# An antibody Fv against an RNase H-like domain of Austropuccinia psidii

The binder covered a largely helical surface, where aromatic and aliphatic side chains lay among charged ones, bordered by loops and strands. That surface belongs to a reverse transcriptase RNase H-like domain-containing protein from Austropuccinia psidii MF-1. All structures and outcomes here were computed, not measured, so every statement about binding is a prediction.

Target sequence: MKKIKYSLTNAPLLLIPDWKLPFKLYIDACDEGLGAALHQVQIVTEKPYEGPICFISRQIKPTGARYGASQMECLCLFWALEKLHYYLDGSMFEVITDFNALKSLLNMNTPNRQMLRWLISIQEYRGNMIIVHKAENIHKNSDGLSR

Starting Fv: VH: QVQLPESGPRLVKPSETLSLTCSVSGESVSSPFIYWTWIRQHPGKGLEWIGNIRYRGSANYSPSLKTRLTISIDTSKNQFYLRLNSATAADTAVYYCARKKFVFLDDGRDDLVIDVWGQGTTVTVSS VL: DIVMTQSPLSLPVTPGEPASISCRSSQSLVDSDGFILLDWYLQKPGQSPQLLIYLASNRFSGVPDRFSGSGSGTYFTLKISRVEAEDVGVYYCMQNDDYSGTFGQGTKVEIK

Backbone model:
Amino acid sequence: MKKIKYSLTNAPLLLIPDWKLPFKLYIDACDEGLGAALHQVQIVTEKPYEGPICFISRQIKPTGARYGASQMECLCLFWALEKLHYYLDGSMFEVITDFNALKSLLNMNTPNRQMLRWLISIQEYRGNMIIVHKAENIHKNSDGLSR
Amino acid sequence: QVQLPESGPRLVKPSETLSLTCSVSGESVSSPFIYWTWIRQHPGKGLEWIGNIRYRGSANYSPSLKTRLTISIDTSKNQFYLRLNSATAADTAVYYCARKKFVFLDDGRDDLVIDVWGQGTTVTVSS
Amino acid sequence: DIVMTQSPLSLPVTPGEPASISCRSSQSLVDSDGFILLDWYLQKPGQSPQLLIYLASNRFSGVPDRFSGSGSGTYFTLKISRVEAEDVGVYYCMQNDDYSGTFGQGTKVEIK
């Protein structure tokens, strides 16, 4: 949550989506809430530029959520897909997350009932969605900001 | 805003197929987060859940109707359908289409609720 | 499989007074994560049903705070703290599973 809050106070101008290009969906979950940022890499002045399309957030009250870290990340992805379905339906996209286990959760045979509910809906995007661990994508984000 | 008008024949002969259309406006029927739902209400009686379908998911049917019931989606027309074979007088009812959609609570929980209903269409099964 | 039983089936009311409707299920409606899978709907005369309460106690958007729901397990209650004339209609509890649902018989609330 601190990362997303800081980015919003210093954010560049939002890009207009190019519907022929893939998206990048950054998700971040903590005890206090969920955050997501939709980005795209577009060609600007003959060079690639990564910029934001939109940001969404959801506050969770301190007495609320009783999910573990893996459940919170799964919930964050599920929520972000539901909120951003307008952009993501029919589009190719990467999901960038700092939770390594999310890939394995999508392949679990016996998730609990709540996670099964979320995973069924997430799996409708499986053909269009690639899950990427945040560390694998650090240099791409730095290059977008190095100007 | 989402609207769900029902349409189809108002009179169906016994043993024929009851067929209804729900035309979805204000939202895509292609959402993986929505269970498109059929519910009926017999004359002077209560509500009966019939079934639902999610885009690219299997349909779910009421056990009492399962052997006669088909629910399907057409994304090109943004519609979903009810087909009930071998109609009898017991199938006379007002038929509703409805949207079952996630709501997100401020305590981090979520739920599936039927939040939008069509106007309903009366179907009579009579010789 | 689940049977939902409402009581009373008919409830004459006087405007300004409280009203209470109960609902029983043949099995617990608490899922493995502690969610209480019970909704309440109102069908006003000549209208389609509308959602009032979900997860046993959460008011849906736009529902007046005179409506409240409670209960867990197999016994549930909808209360109207002060009935208004616009509250007439048939109230349904519903066991609302992800892939299915079962309505109670309905409780008809009408002005005496």
């Amino acid at each position: 949550m601190k990362k997303i809050k800081y980015s919003l106070t210093n954010a560049p101008l939002l890009l207009i989506p190019d519907w022929k290009l893939p998206f990048k969906l950054y998700i971040d979950a903590c005890d206090e809430g969920l955050g997501a940022a939709l980005h795209q890499v577009q060609i600007v002045t003959e060079k690639p530029y990564e910029g934001p399309i939109c940001f969404i957030s959801r506050q969770i009250k301190p007495t609320g959520a009783r999910y573990g870290a893996s459940q919170m990340e799964c919930l964050c992805l599920f929520w972000a897909l539901e909120k951003l379905h307008y952009y993501l339906d029919g589009s190719m996209f990467e999901v960038i997350t700092d939770f390594n286990a999310l890939k394995s959760l999508l392949n679990m045979n016996t998730p609990n009932r709540q996670m099964l509910r979320w995973l069924i809906s997430i799996q409708e995007y499986r053909g269009n969605m690639i899950i990427v661990h945040k560390a694998e994508n650090i240099h791409k984000n730095s290059d977008g900001l190095s100007r | 805003q989402v609207q769900l008008p029902e349409s189809g024949p108002r009179l169906v002969k016994p043993s024929e197929t009851l067929s209804l259309t729900c035309s979805v406006s204000g939202e895509s029927v292609s959402s993986p987060f929505i269970y498109w739902t059929w519910i009926r209400q017999h004359p002077g009686k209560g509500l009966e859940w019939i079934g639902n379908i999610r885009y690219r998911g299997s349909a779910n049917y009421s056990p009492s109707l399962k052997t006669r019931l088909t629910i399907s989606i057409d994304t090109s027309k943004n519609q979903f359908y009810l087909r009930l074979n071998s109609a009898t007088a017991a199938d006379t009812a007002v038929y509703y289409c409805a949207r079952k959609k996630f709501v997100f609570l401020d305590d981090g929980r979520d739920d599936l609720v039927i939040d939008v209903w069509g106007q309903g269409t009366t179907v009579t099964v009579s010789s | 499989d689940i049977v939902m039983t409402q009581s009373p089936l008919s409830l004459p009311v006087t405007p300004g007074e409280p009203a209470s409707i109960s609902c029983r299920s043949s099995q617990s409606l608490v899922d493995s994560d502690g969610f209480i899978l019970l909704d309440w709907y109102l069908q006003k005369p000549g209208q389609s049903p509308q959602l009032l309460i979900y997860l046993a106690s959460n008011r849906f958007s736009g529902v007046p705070d005179r409506f409240s729901g409670s209960g867990s397990g197999t016994y549930f209650t909808l209360k109207i703290s002060r009935v208004e004339a616009e509250d007439v209609g048939v109230y349904y509890c519903m066991q609302n599973d992800d892939y299915s649902g079962t309505f109670g018989q309905g409780t008809k609330v009408e002005i005496k």

Numbering runs sequentially along each chain, not by an antibody scheme. Each step mutated the baseline, meaning the best design so far, and was compared with it.

## Step 1: heavy-chain F104→L and R109→N

Predicted binding was far weaker. In CDR-H3, F104 had rested against target R58, F78, W79, E82 and K83, while R109 hydrogen-bonded to R58 through the backbone. Leucine may have covered that patch poorly, but the variant could not be placed reliably, and both mutations were dropped.

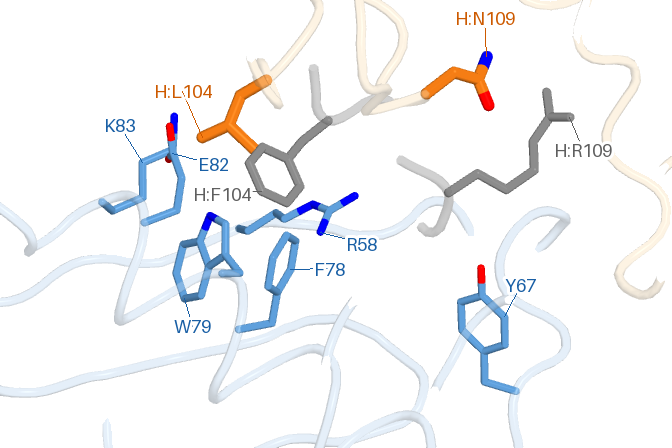
Heavy-chain F104→L and R109→N, laid onto the baseline pose near target R58, F78 and W79, with old side chains gray, new ones orange and target residues blue. Throughout, dashed lines are the polar contacts of just the one model drawn; only those that persist from model to model count as bonds in the text.

## Step 2: heavy-chain P32→R, R56→G and R109→N

The calculation disfavored this trio. P32 in CDR-H1 had lain against target E124 and Y125, and R56 in CDR-H2 had grazed E124. Losing proline's rigidity may have mattered, though no dependable pose emerged to show it. The baseline stood.

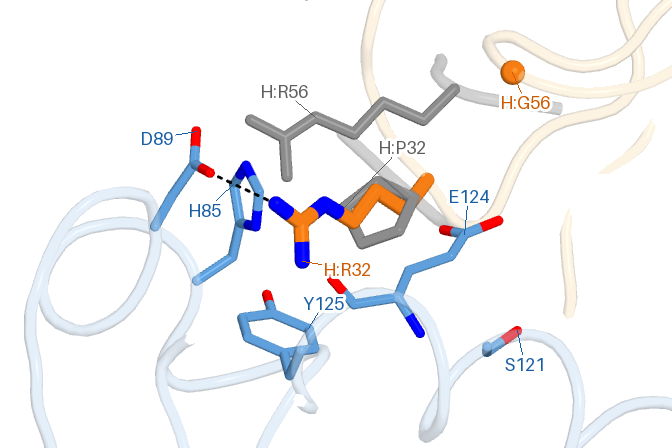
Heavy-chain P32→R and R56→G near target D89, E124 and Y125.

## Step 3: heavy-chain G108→F and light-chain L37→Y

The modelled interaction got stronger, and both mutations were kept. Heavy-chain G108 in CDR-H3 had only skirted target I60, Y67 and L75; phenylalanine packed against them, plausibly filling a hydrophobic space. In CDR-L1, tyrosine leaned on target R113 as leucine had. Their separate contributions were unresolved.

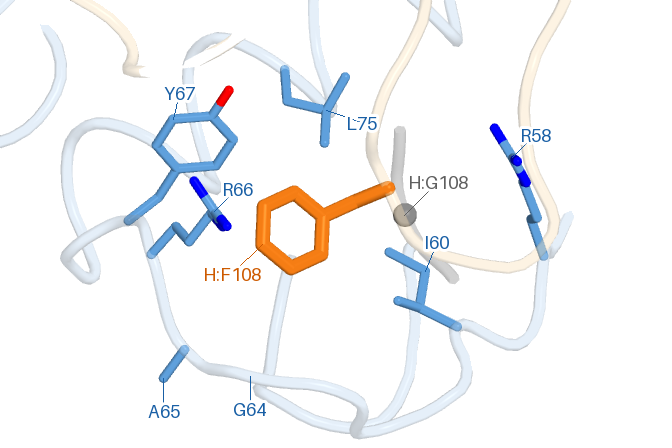
Heavy-chain G108→F beside target I60, Y67 and L75.

## Step 4: heavy-chain S30→K, Y55→W and F104→W

Predicted affinity was essentially unchanged, so the baseline remained. W104 spread beyond target R58 and F78 to L75 and W79 and hydrogen-bonded to E82. W55 in CDR-H2 bonded to target E124, but K30 in CDR-H1 lost serine's backbone bond to target H85. Gains and losses may have cancelled.

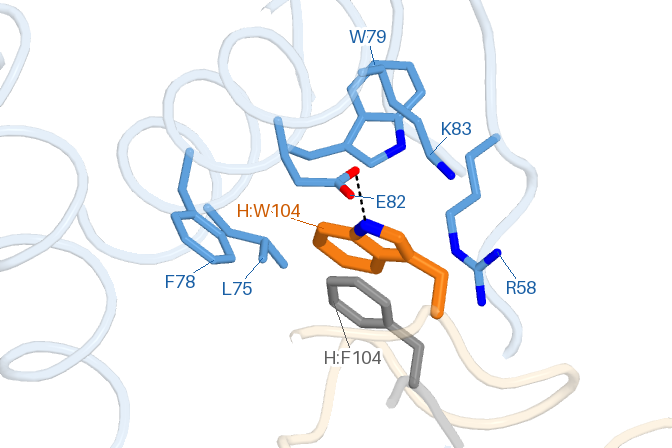
Heavy-chain F104→W among target R58, L75, F78, W79 and E82.

## Step 5: heavy-chain F104→Y and light-chain D31→E

This pair made a better predicted binder and became the baseline. Heavy-chain Y104 traded packing on target R58 and F78 for a hydrogen bond to E82, a natural partner for a hydroxyl. The longer light-chain E31 in CDR-L1 preserved the salt bridge to target R113. Either could have supplied the gain.

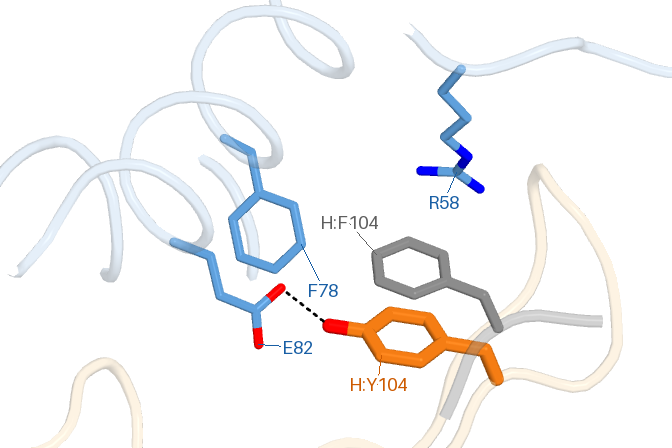
Heavy-chain F104→Y with target R58, F78 and E82.

## Step 6: heavy-chain R56→G and Y104→S

Predicted affinity was much lower, and the pair was discarded. R56 had formed a salt bridge with target D89, and Y104 a hydrogen bond with target E82. Neither small replacement held a steady contact, and the pose changed, perhaps for want of those anchors.

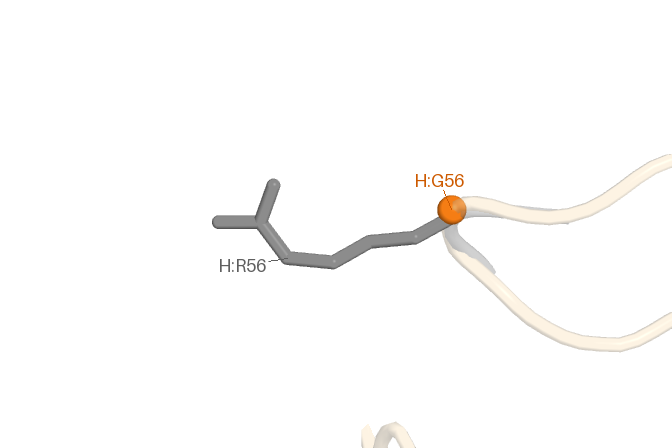
Heavy-chain R56→G, with the old binder laid onto the new pose and no target residue close enough to draw.

## Step 7: light-chain Y37→L

Returning to leucine weakened predicted binding, so tyrosine stayed. In the current baseline, Y37 lay against target R113 and R117 and hydrogen-bonded to R117; leucine retained only R113. This single mutation suggested that a polar aromatic suited the arginine pair better than an aliphatic group.

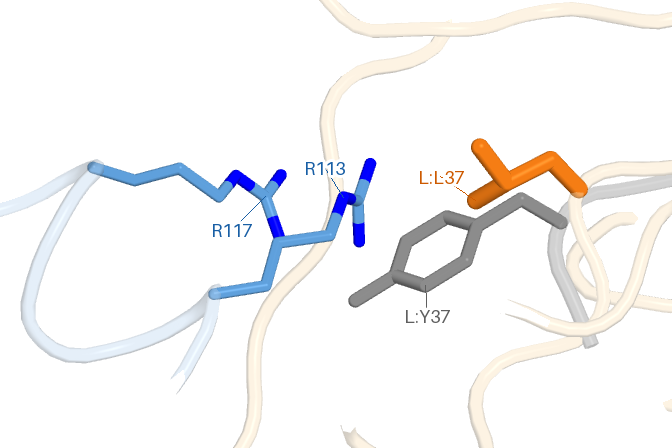
Light-chain Y37→L beside target R113 and R117.

## Step 8: heavy-chain P32→E and D107→I

The result was a far poorer predicted binder and was set aside. P32 had sat against target E82 and H85, so glutamate risked charge repulsion. Isoleucine could not replace the salt bridge from D107 in CDR-H3 to target R58. Without a trustworthy pose, both explanations remained conjecture.

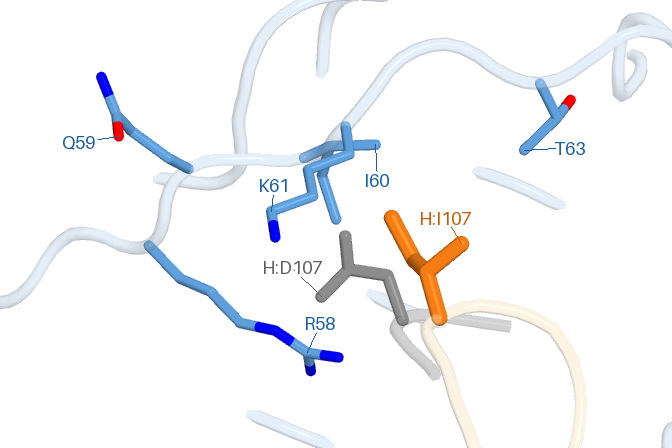
Heavy-chain D107→I, laid onto the baseline pose near target R58, I60 and K61.

## Step 9: heavy-chain R109→G and light-chain Y99→H

The modelled interaction stayed about level, and neither mutation was adopted. Heavy-chain R109 had merely brushed target Q114, and glycine also made only glancing contacts. In CDR-L3, histidine gave up tyrosine's packing against target I120. Neither original side chain appeared essential.

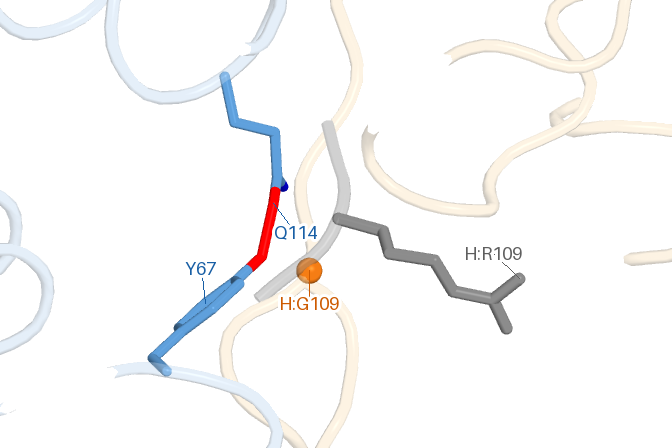
Heavy-chain R109→G near target Y67 and Q114.

## Step 10: heavy-chain R109→N

On its own, this mutation was favored by the calculation and carried forward. Where arginine had grazed target Q114, asparagine hydrogen-bonded to target R66. A neutral amide probably fitted this basic neighborhood better. Its presence in steps 1 and 2 showed how companions can mask a useful mutation.

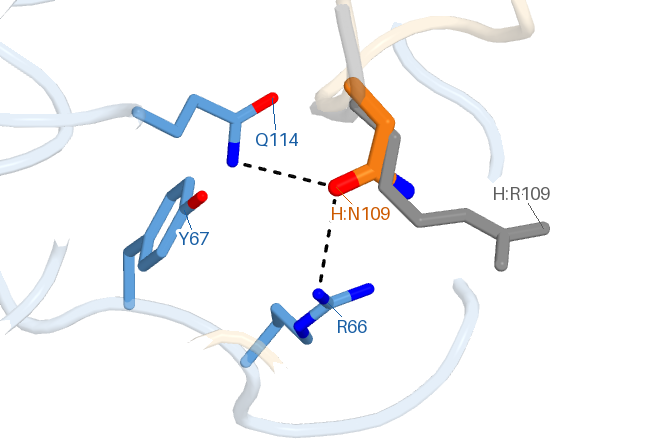
Heavy-chain R109→N with target R66, Y67 and Q114.

## Step 11: heavy-chain I34→L, G57→S and D110→T

Predicted binding became much weaker, leaving the baseline in place. In CDR-H3, T110 still touched target Q114 and R117 but lost aspartate's salt bridge to R117 and hydrogen bond to W118. Positions 34 in CDR-H1 and 57 in CDR-H2 had no stable target contact before or after. The pose changed, possibly through altered loop shapes.

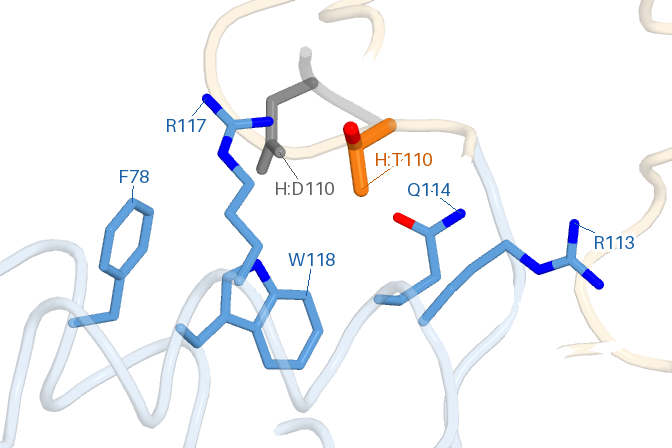
Heavy-chain D110→T near target Q114, R117 and W118.

## Step 12: heavy-chain F102→G and D107→Y

These mutations lowered predicted affinity and were not retained. Glycine removed F102's packing from CDR-H3 onto target F78 and R117. Y107 left target I60 and K61 for the patch around F78, W79 and E82, while heavy-chain Y104 lost its bond to E82. The tyrosines may have competed for one site.

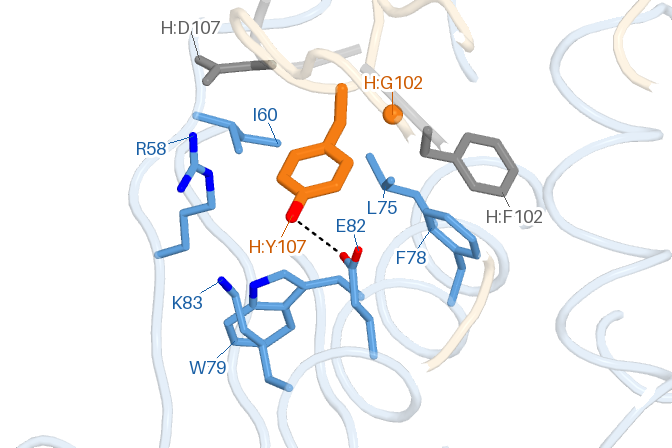
Heavy-chain D107→Y and F102→G around target F78, W79 and E82.

## Step 13: light-chain Y37→D

Aspartate was strongly disfavored by the calculation, and tyrosine remained. It formed a salt bridge with target R113 but surrendered the ring's packing on both arginines and the hydrogen bond to target R117. Opposite charge apparently could not replace the ring's reach and surface.

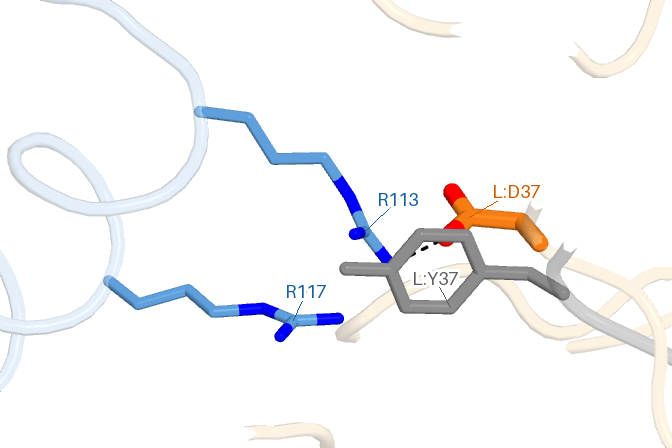
Light-chain Y37→D beside target R113 and R117.

## Step 14: heavy-chain Y55→S and D106→V

The modelled interaction got weaker, so the baseline held. Serine lost Y55's packing and hydrogen bond with target D89. In CDR-H3, V106 gained a backbone-to-backbone bond with target K61, where aspartate had only skimmed R58. That gain evidently fell short, though neither mutation was isolated.

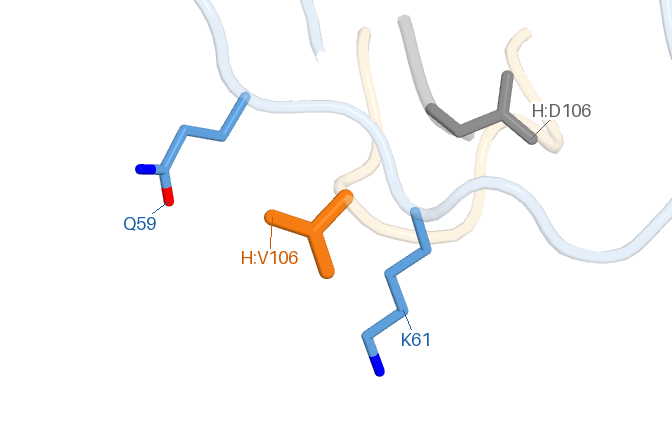
Heavy-chain D106→V near target Q59 and K61, with the old binder laid onto the new pose.

## Step 15: heavy-chain D107→S and D110→T, light-chain F35→L

Predicted affinity was higher, and all three entered the baseline. Heavy-chain S107 rested on target Y67 instead of R58, I60 and K61. Heavy-chain T110 lacked the salt bridge but hydrogen-bonded to target Q114, R117 and W118 and packed against W118. In CDR-L1, L35 grazed target Q114, where phenylalanine had held no steady contact. Given step 11, threonine's value probably depended on its company.

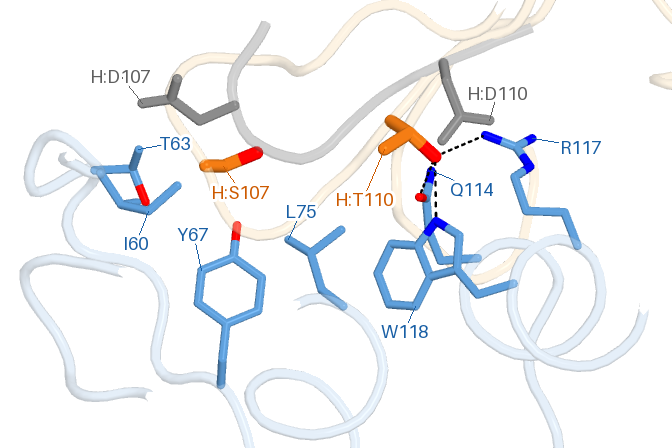
Heavy-chain D110→T and D107→S with target Y67, Q114, R117 and W118.

## Step 16: heavy-chain Y55→A and Y104→F

Predicted binding scarcely moved, and the baseline was kept. F104 lost the hydrogen bond to target E82 but preserved packing across R58, L75, F78, W79 and E82, suggesting that the ring mattered more than the hydroxyl. Alanine shed Y55's contacts with target H85 and D89, perhaps offset by heavy-chain P32 reaching target E124 and Y125.

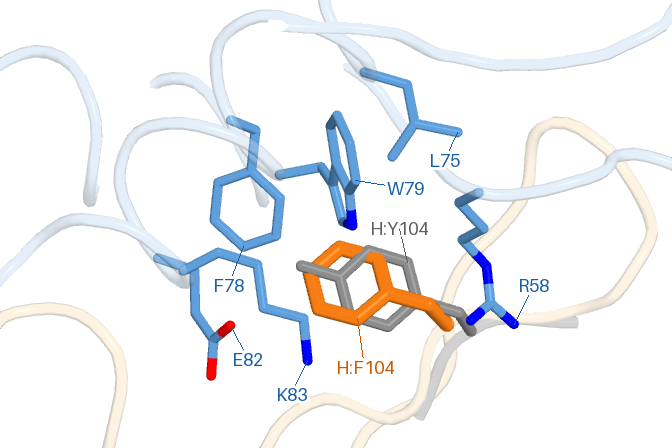
Heavy-chain Y104→F among target R58, L75, F78, W79 and E82.

## Step 17: heavy-chain F33→M and F102→Y, light-chain Y99→F

This combination was a poorer predicted binder and was rejected. In CDR-H1, M33 kept target F78 and E82 but lost L81, S121 and Y125. Heavy-chain Y102 and light-chain F99 preserved their predecessors' packing, making the loss of F33's broad ring the likeliest cause.

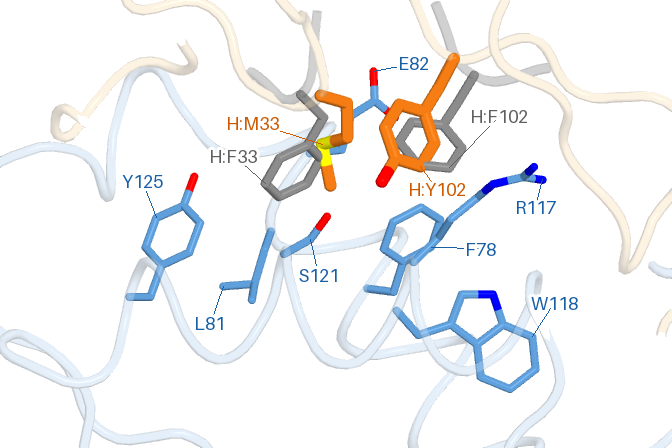
Heavy-chain F33→M and F102→Y near target F78, L81, R117 and Y125.

## The final design and the target's preferences

The best design came from step 15, with a confidently modelled interface and far stronger predicted binding than the start. It carried heavy-chain F104→Y, D107→S, G108→F, R109→N and D110→T, plus light-chain D31→E, F35→L and L37→Y.

Final Fv: VH: QVQLPESGPRLVKPSETLSLTCSVSGESVSSPFIYWTWIRQHPGKGLEWIGNIRYRGSANYSPSLKTRLTISIDTSKNQFYLRLNSATAADTAVYYCARKKFVYLDSFNTDLVIDVWGQGTTVTVSS VL: DIVMTQSPLSLPVTPGEPASISCRSSQSLVESDGLIYLDWYLQKPGQSPQLLIYLASNRFSGVPDRFSGSGSGTYFTLKISRVEAEDVGVYYCMQNDDYSGTFGQGTKVEIK

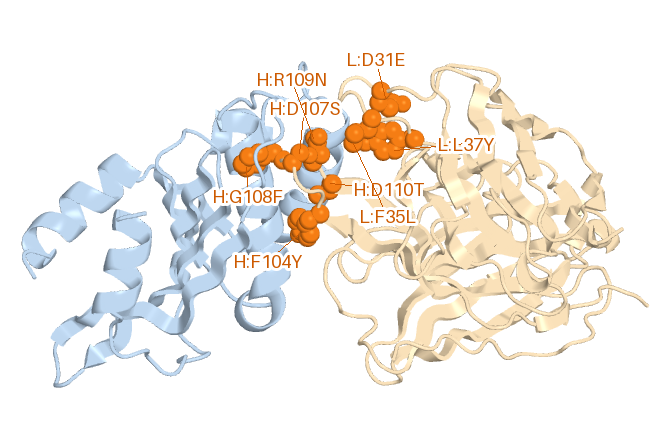
The final complex, with the target pale blue, the binder pale orange and side chains that differ from the start as orange spheres.

The predictions favored aromatics over the target's hydrophobic patches: heavy-chain F33, F102 and Y104 around target F78, with phenylalanine apparently also acceptable at 104, and heavy-chain F108 against target I60, Y67, M72 and L75. These preferences rested on combined mutations.

Around target R113, Q114, R117 and W118, they favored light-chain Y37, acidic light-chain E31 and D98, and small neutral polar side chains at heavy-chain 109 and 110. Only Y37 and N109 were supported by single mutations, and N109 finally bonded to target Q71. At the acidic edge, heavy-chain R54 and R56 paired with target E124 and D89.

The calculations argued against leucine or aspartate at light-chain 37. More tentatively, they disfavored removing the rings at heavy-chain 33, 102 or 104, charging heavy-chain 32, deleting the side chain of heavy-chain R56, or placing bulky hydrophobic groups at heavy-chain 107.